The target was a DUF4377 domain-containing protein from Flavobacteriaceae.

Target sequence: MKAFILLFTLASLGFTKITQETVTMKASFDGFEDGYYYFTDEEDNNFYFETISKEAAEKYNLLEDEFIGETFEVTYKIETKTDENDEEYESYSIVKLQLIEEE

Starting antibody Fv, numbered sequentially along each chain: VH: EVQLVQSGAEVKKPGESLKISCKGSGYTFTDYYIGWVRQMPGKGLEWMGIIDLDYGYIRYSPSFQGQVTISADKSITTAYLQWSSLKASDTAMYYCARSARHGHHRFDHWGQGTLVTVSS VL: DIVMTQTPLSSPVTLGQPASISCRSSQSLFIVQGGDLLYWLQQRPGQPPRLLIYEATKRDSGVPDRFSGSGAGTDFTLKISRVEAEDVGVYYCMQGLRHPITFGGGTKVEIK

A model of the two together, with the target as the first chain:
Amino acid sequence: MKAFILLFTLASLGFTKITQETVTMKASFDGFEDGYYYFTDEEDNNFYFETISKEAAEKYNLLEDEFIGETFEVTYKIETKTDENDEEYESYSIVKLQLIEEE
Amino acid sequence: EVQLVQSGAEVKKPGESLKISCKGSGYTFTDYYIGWVRQMPGKGLEWMGIIDLDYGYIRYSPSFQGQVTISADKSITTAYLQWSSLKASDTAMYYCARSARHGHHRFDHWGQGTLVTVSS
Amino acid sequence: DIVMTQTPLSSPVTLGQPASISCRSSQSLFIVQGGDLLYWLQQRPGQPPRLLIYEATKRDSGVPDRFSGSGAGTDFTLKISRVEAEDVGVYYCMQGLRHPITFGGGTKVEIK
Repeated sequence: MKAFILLFTLASLGFTKITQETVTMKASFDGFEDGYYYFTDEEDNNFYFETISKEAAEKYNLLEDEFIGETFEVTYKIETKTDENDEEYESYSIVKLQLIEEE
Repeated sequence: EVQLVQSGAEVKKPGESLKISCKGSGYTFTDYYIGWVRQMPGKGLEWMGIIDLDYGYIRYSPSFQGQVTISADKSITTAYLQWSSLKASDTAMYYCARSARHGHHRFDHWGQGTLVTVSS
Repeated sequence: DIVMTQTPLSSPVTLGQPASISCRSSQSLFIVQGGDLLYWLQQRPGQPPRLLIYEATKRDSGVPDRFSGSGAGTDFTLKISRVEAEDVGVYYCMQGLRHPITFGGGTKVEIK
């Protein structure tokens, strides 16, 4: 398991607050299963996301099948959390979604 | 010590109802989901569905949707598999297994199985 | 549905010799957060299944080190380096990526 290190660098000028990094990718939506949002990127890598921001959830209702197979620009963040066995894991959360209209 | 203890073997006739149980102990029951697996005599394993005990949602394999009911009673740490009307083709061994929510179906503990025999 | 194909169907082996079981999935089982969601189960005669290997290569607690898993994506192998009498049983691969969760057809390991 690869841990994403949530190391925040201090910004220049030394005193801005630490900003959690986000990653943006192009991926198709595979559906919502077991409380997770599943996506597949352009290289056939599978992703699941534990949570979705309120803004993205209000913009696209992913709990239904309307958007299955549609391609999104997915912006997400990675946080270290502790599981049921007191082991650390990386939690992936959707911050922003934008439907890609290249039909 | 983690244990999943299933109810005992059942001999039933077609058309009868049945509810079998899987009682978890030695762990925080609601941190895990419970899956049900069928094994017909002499055959392999078939996933029937799961229940997520924390959020309370249930998912079935399409092959079992409408054929069985999965449920749980968190107060006695017990999951259930239920038929309203058994068929002879329901004769099988039924297992429960647990997985942590972040385990992606890592079924690390299994019940001993419940043999259900349905015959005329 | 993700189809899981196991070979061989039967693997008779001499005690102390290696056994190798192949599992192929109809699509990649790799997920960024958890690696390859491929599991190996052992079912001894008359017993429930037992988890041996999770995430394709990781031994579950209490599993002897003569069991090893390898592979990635769609092609996976379970190896038993030196088969012992207690290893007799049926071995299943299982994918944990998508509902419905699916199993390989099983490989019977027996002593010849």

All structures and changes in binding described here were computed, and none was measured.

Tagged with heavy-chain Y33F + light-chain F30H + light-chain I31V, the binder was predicted to bind the target more readily. Heavy-chain F33, lacking the tyrosine hydroxyl, settled against target D34, where Y33 had made no lasting contact. Light-chain H30 kept the backbone hydrogen bond to target N46, while the shorter V31 held N46 but let go of target Y38, F47 and Y48. The new packing may have outweighed that loss, though no mutation was tested alone. This mutant became the working design.

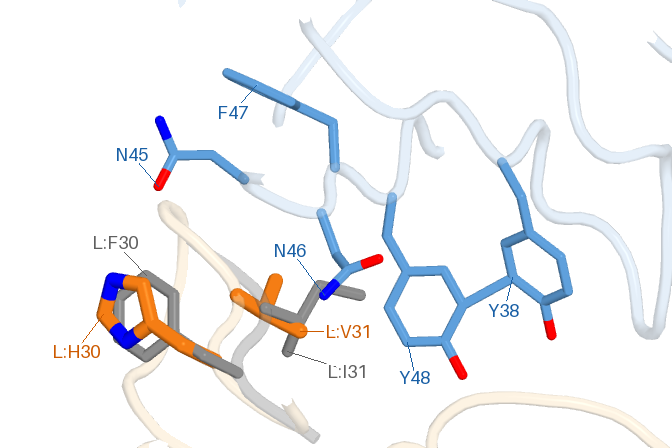
Light-chain I31V and F30H near target Y38, N46, F47 and Y48, with old side chains gray, new ones orange and target residues blue. Dashes in these pictures mark polar contacts in a single prediction; a bond that most other predictions lack is treated as absent in the text.

With heavy-chain Y32N + R59V in place, predicted binding stayed about level. Heavy-chain N32 gave up the tyrosine's packing against target E84 and its hydrogen bond to N85. Heavy-chain R59 had only grazed target F32, E33 and D34, and valine grazed D34 alone. New hydrogen bonds from heavy-chain R101 and H102 may have offset the losses. The working design was unchanged.

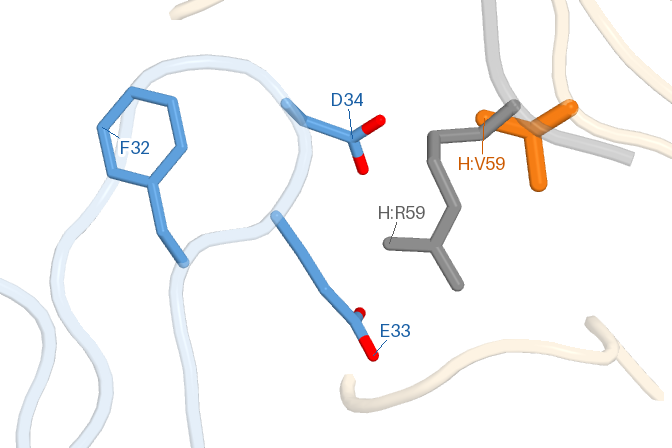
Heavy-chain R59V beside target F32, E33 and D34.

According to the model, heavy-chain H104P + light-chain V31I likely enhanced binding. Heavy-chain P104 lay against target Y36 and Y48 as histidine had, offering those aromatic rings a rigid, nonpolar surface. Restoring light-chain I31 recovered packing with target F47 and Y48, and heavy-chain Y57 moved from target D34 to F32. Either mutation could have improved the fit to the aromatic patch, and both were carried into the working design.

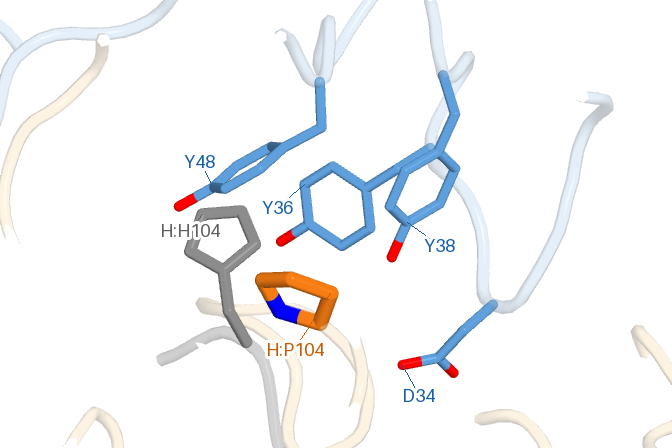
Heavy-chain H104P among target D34, Y36, Y38 and Y48.

The heavy-chain R101K + light-chain L97F mutant's computed affinity seemed far lower than that of the working design. Heavy-chain K101 made a backbone hydrogen bond to target Y36, which arginine had only brushed, and light-chain F97 rested on target N46 just as leucine had. These contacts did not explain the drop. The pair was set aside.

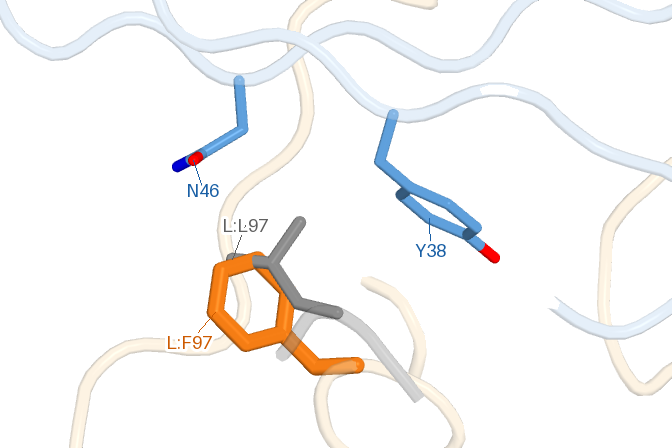
Light-chain L97F next to target Y38 and N46.

Light-chain L97F + I101V pushed predicted binding downward. Light-chain F97 again met target N46, while V101 lost isoleucine's faint touch on target E33. The binder shifted, gaining a salt bridge from heavy-chain R98 to target E84 but losing the hydrogen bond from heavy-chain S99 to target D34, along with packing against target E33 and L63. That exchange may have been a poor one, and the mutant was not kept.

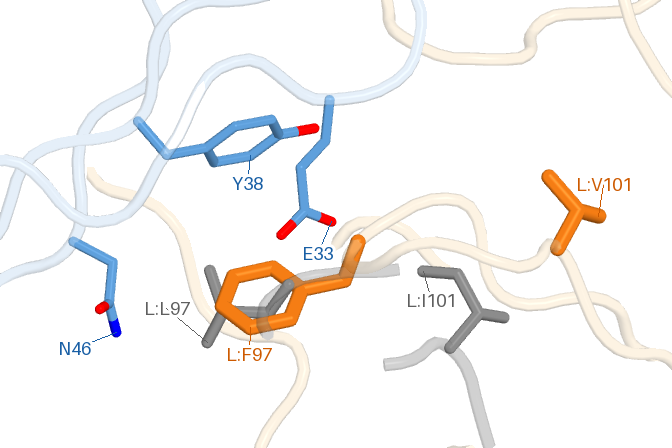
Light-chain L97F and I101V with target E33, Y38 and N46.

For modelled binding, heavy-chain Y57F + R101Y + H102Y was harmful. Without its hydroxyl, heavy-chain F57 still lay against target F32 and L63 but no longer bonded to the F32 backbone. Heavy-chain Y101 hardly reached the target. Heavy-chain Y102 stayed against target Y89 and bonded to Y48, but lost histidine's packing with D83 and hydrogen bonds to E84 and Y89. The missing polar contacts were a plausible cause. The working design stood.

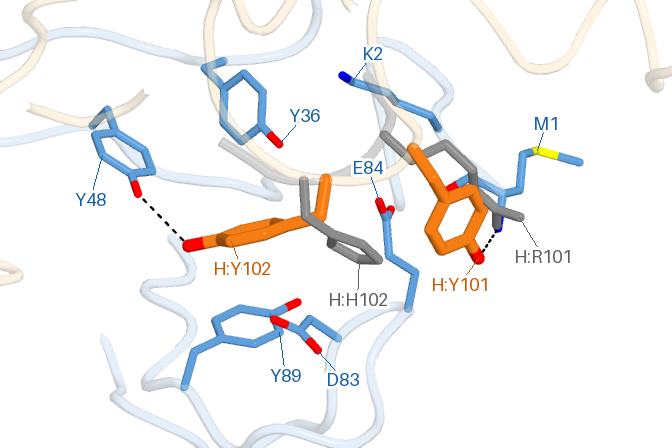
Heavy-chain H102Y and R101Y near target Y36, Y48, D83, E84 and Y89.

Carrying heavy-chain R59Q + heavy-chain R106L + light-chain L37I, the binder was expected to bind far less readily. Heavy-chain Q59 lost arginine's hydrogen bond to the target D30 backbone and most of its contact with E33. Heavy-chain L106 lost a marginal contact with target D34, and light-chain I37 drew back from target Y48. The binder also repositioned. Removing positive charge beside an acidic surface may have contributed. The mutations were discarded.

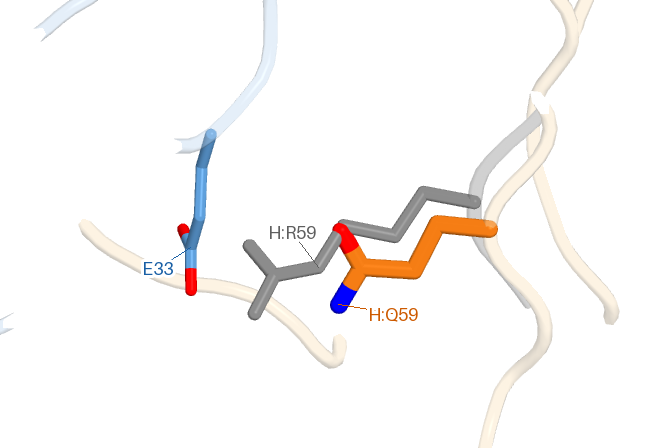
Heavy-chain R59Q beside target E33, with the old binder laid onto the new pose.

With heavy-chain R59L + heavy-chain P104R + light-chain G96K in place, predicted binding fell sharply. Light-chain K96 formed a salt bridge with target D34, but heavy-chain L59 lost the bond to the target D30 backbone, and heavy-chain R104 bonded to target Y48 while leaving Y36. In the altered pose, heavy-chain H102 no longer nestled against target D83 and Y89. The added charge pair apparently could not pay for the rearrangement, and the mutant was dropped.

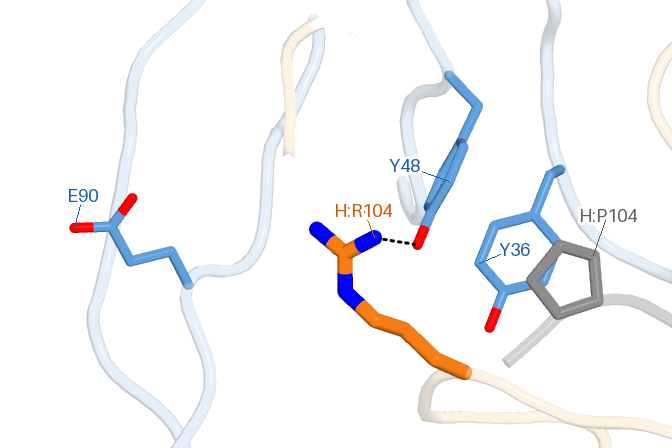
Heavy-chain P104R near target Y36, Y48 and E90, with the old binder superimposed on the new pose.

By the model's account, heavy-chain H105R + light-chain V32M likely diminished binding. Heavy-chain H105 had packed and hydrogen-bonded with target E33 and D34. Arginine turned instead to target D83 and E87 for salt bridges, and the binder moved. Light-chain M32 preserved the backbone pairing with target N46 but lost its packing there. Loosening the hold on target E33 and D34 may have been the cost. Neither mutation was retained.

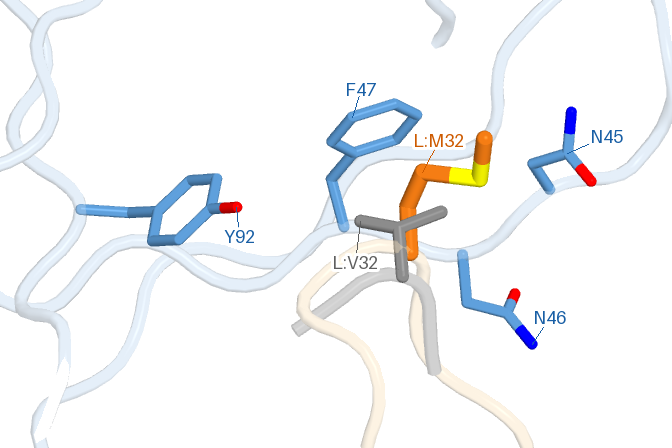
Light-chain V32M alongside target N45, N46, F47 and Y92.

The predicted affinity of the heavy-chain R101H + G103R + P104H mutant appeared much lower than the working design's. No reliable arrangement of the complex emerged, so new contacts could not be read. Previously, heavy-chain R101 had skimmed the target, G103 had bonded through its backbone to target Y36, and P104 had sat against target Y36 and Y48. Replacing adjacent glycine and proline residues could have reshaped the loop. The mutant was rejected.

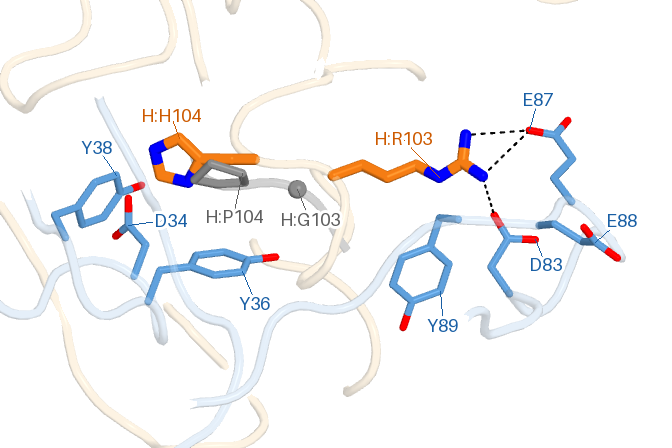
Heavy-chain P104H and G103R with target D34, Y36, Y38, D83 and Y89.

In the calculation, heavy-chain S99A + heavy-chain H105R + light-chain H99Y pushed binding downward. Heavy-chain A99 lacked the hydroxyl that had bonded to target D34. Heavy-chain R105 replaced histidine's packing and hydrogen bonds at target E33 and D34 with salt bridges, while light-chain Y99 lay against both and moved its hydrogen bond from E33 to D34. Close fit here may have mattered more than opposite charge. The working design remained as it was.

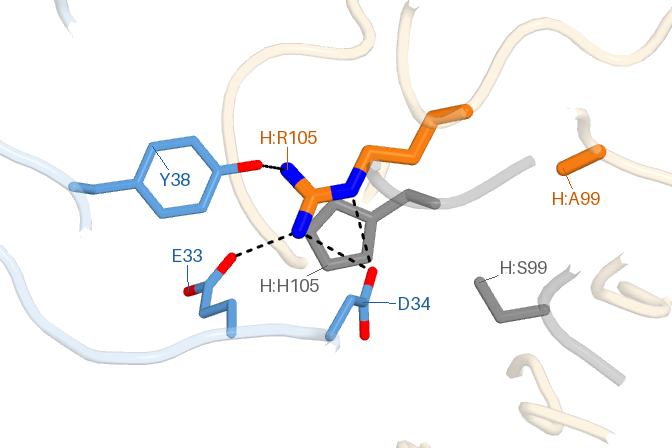
Heavy-chain H105R and S99A near target E33, D34 and Y38.

For predicted binding, heavy-chain S99R + light-chain G96S + light-chain L97F was detrimental. Heavy-chain R99 leaned on target D34, serine's former partner, and bonded to its backbone. Light-chain S96 lost glycine's backbone hydrogen bond to target Y38, while F97 stayed on target N46. The binder slid, and heavy-chain I50 and Y57 lost contacts, perhaps to accommodate the larger side chains. This mutant was not adopted.

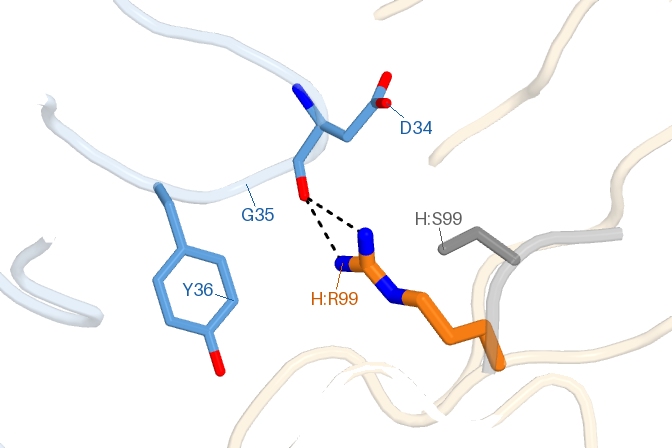
Heavy-chain S99R beside target D34, G35 and Y36.

Given heavy-chain Y57T + heavy-chain H102K + light-chain V32L, the binder was modelled as binding much less readily. It could not be placed on the target with confidence. Heavy-chain Y57 had engaged target F32 and L63, heavy-chain H102 had held target D83, E84 and Y89, and light-chain V32 had lined target N45 to F47. Disturbing these separate footholds together may have been too much. The working design was kept.

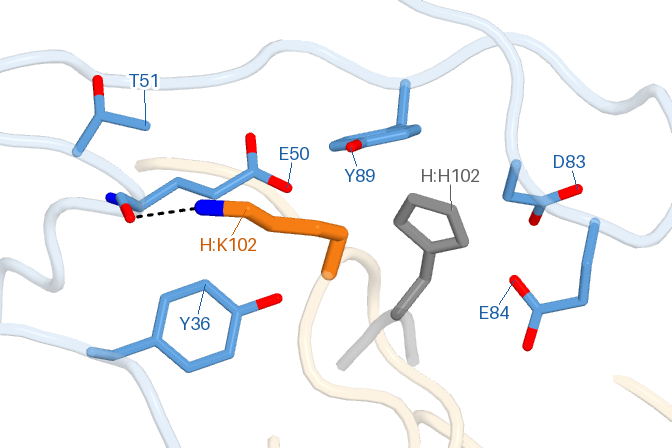
Heavy-chain H102K with target Y36, E50, D83, E84 and Y89.

With heavy-chain G103K + heavy-chain H105R + light-chain I31F in place, computed binding fell steeply. Heavy-chain K103 kept the backbone bond to target Y36, and R105 formed a salt bridge with target D34 but abandoned E33. Light-chain F31 added target Y38 to isoleucine's contacts, yet light-chain L37 came off target Y48 and light-chain G96 lost its bond to target Y38. Crowding was possible, though the contacts hardly accounted for so large a fall. Nothing was carried forward.

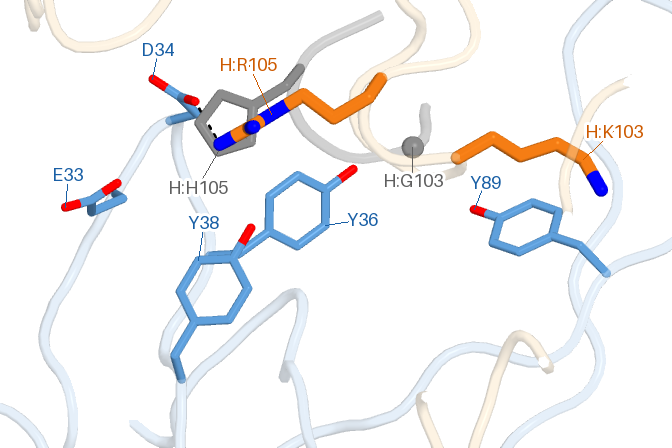
Heavy-chain H105R and G103K near target E33, D34, Y36 and Y38.

The model indicated that heavy-chain R106G + light-chain V32T + light-chain R98S likely weakened binding greatly. It gave no trustworthy structure of the complex. Serine could not replace the salt bridge from light-chain R98 to target D30, and was probably too short for the bonds to target T40 and N46. Threonine put a hydroxyl where light-chain V32 had met target F47. Heavy-chain R106 had scarcely touched the target but might have supported its own loop. The mutant was discarded.

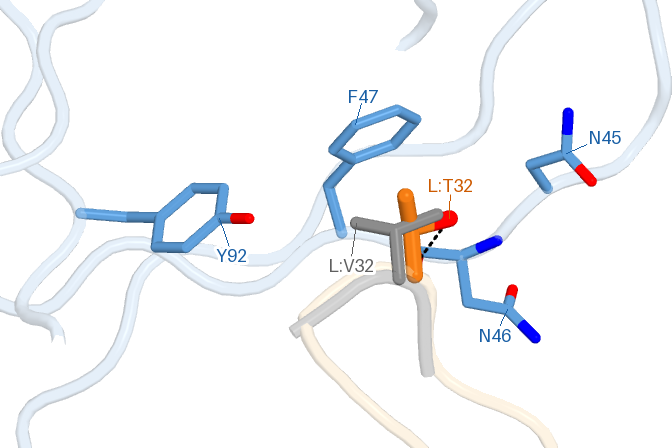
Light-chain V32T with target N45, N46, F47 and Y92.

Seemingly, the heavy-chain P104H + light-chain H30K mutant had far lower predicted affinity than the working design. Heavy-chain H104 still met target Y36 and Y48 and added a hydrogen bond to Y48, while light-chain K30 kept the backbone bond to target N46. Farther away, heavy-chain I50, Y57 and R59 lost packing with target D34, L63 and E33, respectively. Proline may have helped by setting the loop's shape, although the lysine's effect could not be separated. The working design stood.

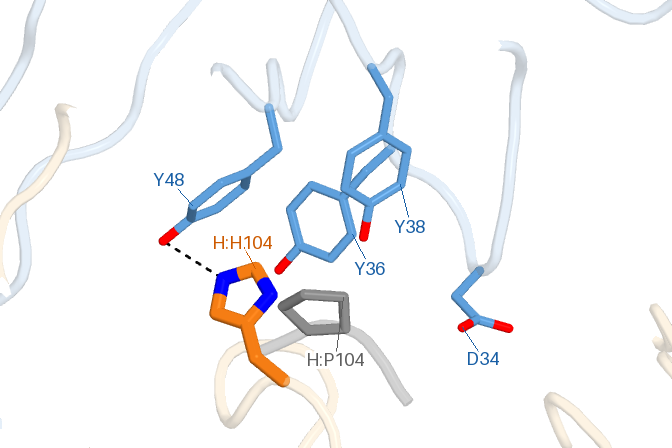
Heavy-chain P104H among target D34, Y36, Y38 and Y48.

Light-chain G34K + L97F + H99S pushed predicted binding upward. Light-chain K34 reached target Y48, where glycine had made no stable contact. Light-chain F97 kept target N46 and added a backbone hydrogen bond to Y38. The small light-chain S99 bonded to both target E33 and D34, whereas histidine had bonded only to E33. The binder resettled, bringing heavy-chain F33 onto target Y36 and heavy-chain W47 and Y57 onto target D34. Since L97F had also appeared in losing mutants, the gain probably depended on its companions. All three mutations entered the working design.

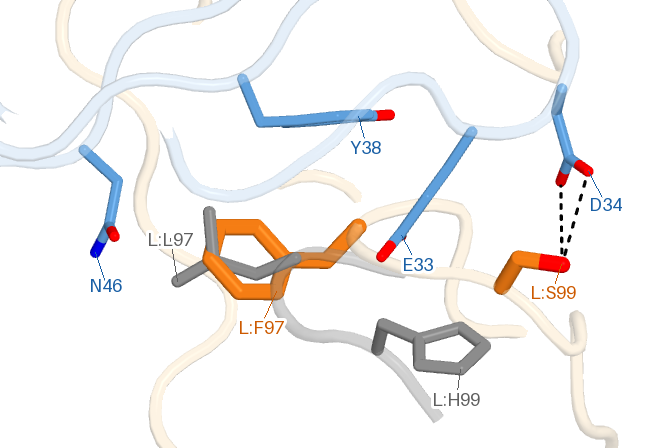
Light-chain L97F and H99S near target E33, D34, Y38 and N46.

For computed binding, heavy-chain F33R + heavy-chain G103I + light-chain K34N was very harmful. Heavy-chain R33 left target G35 but bonded to Y36 and the D34 backbone. Heavy-chain I103 brushed target Y48 instead of Y36, and light-chain N34 added a hydrogen bond to target Y48. Packing elsewhere with target D34 and N45 disappeared. Burying a charge or restricting the loop's glycine position may have cost more than the new bonds returned. The mutant was set aside.

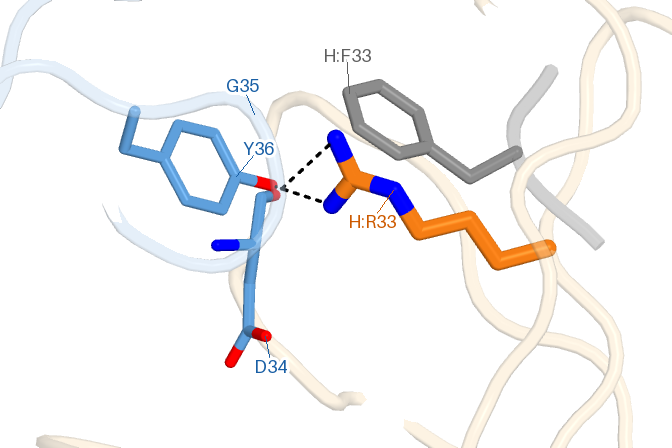
Heavy-chain F33R beside target D34, G35 and Y36.

The best design overall carried heavy-chain Y33F + H104P and light-chain F30H + G34K + L97F + H99S. It was predicted to bind far better than the starting antibody, with a confidently modelled interface.

Final sequence: VH: EVQLVQSGAEVKKPGESLKISCKGSGYTFTDYFIGWVRQMPGKGLEWMGIIDLDYGYIRYSPSFQGQVTISADKSITTAYLQWSSLKASDTAMYYCARSARHGPHRFDHWGQGTLVTVSS VL: DIVMTQTPLSSPVTLGQPASISCRSSQSLHIVQKGDLLYWLQQRPGQPPRLLIYEATKRDSGVPDRFSGSGAGTDFTLKISRVEAEDVGVYYCMQGFRSPITFGGGTKVEIK

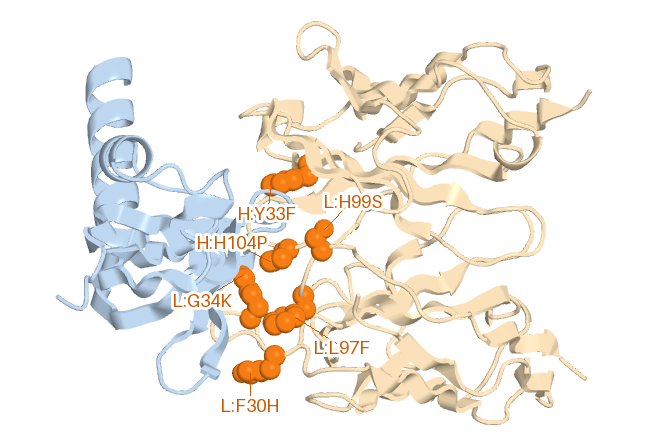
The whole final complex, with the target pale blue, the binder pale orange and side chains that differ from the start shown as orange spheres.

The predictions favored a binder that covered the target's aromatic strands with snug, largely nonpolar packing. Heavy-chain F33 and P104 lay on target Y36, while light-chain I31 and V32 supplied branched aliphatic surfaces along target N45 to Y48. Light-chain Q33 and K34 laid longer side chains against target Y48. Backbone hydrogen bonds from heavy-chain R101 and light-chain F97 and V32 secured target Y36, Y38 and N46, respectively.

At the acidic target E33 and D34, they favored hydrogen-bonding side chains, namely light-chain S99 and heavy-chain H105 and Y57. Salt bridges came from light-chain R98 to target E33 and from heavy-chain R98 to target E84, and heavy-chain H102 covered target Y89.

The predictions disfavored simply adding arginine to match the target's negative charge, since every mutant with a new arginine at heavy-chain 33, 99, 103, 104 or 105 fared worse. So did every mutant that replaced heavy-chain G103, heavy-chain P104 or light-chain V32. Because the mutations came in groups, these preferences were inferred from combinations, but they pointed toward preserving loop shape and existing packing before adding hydrogen bonds or charge pairs.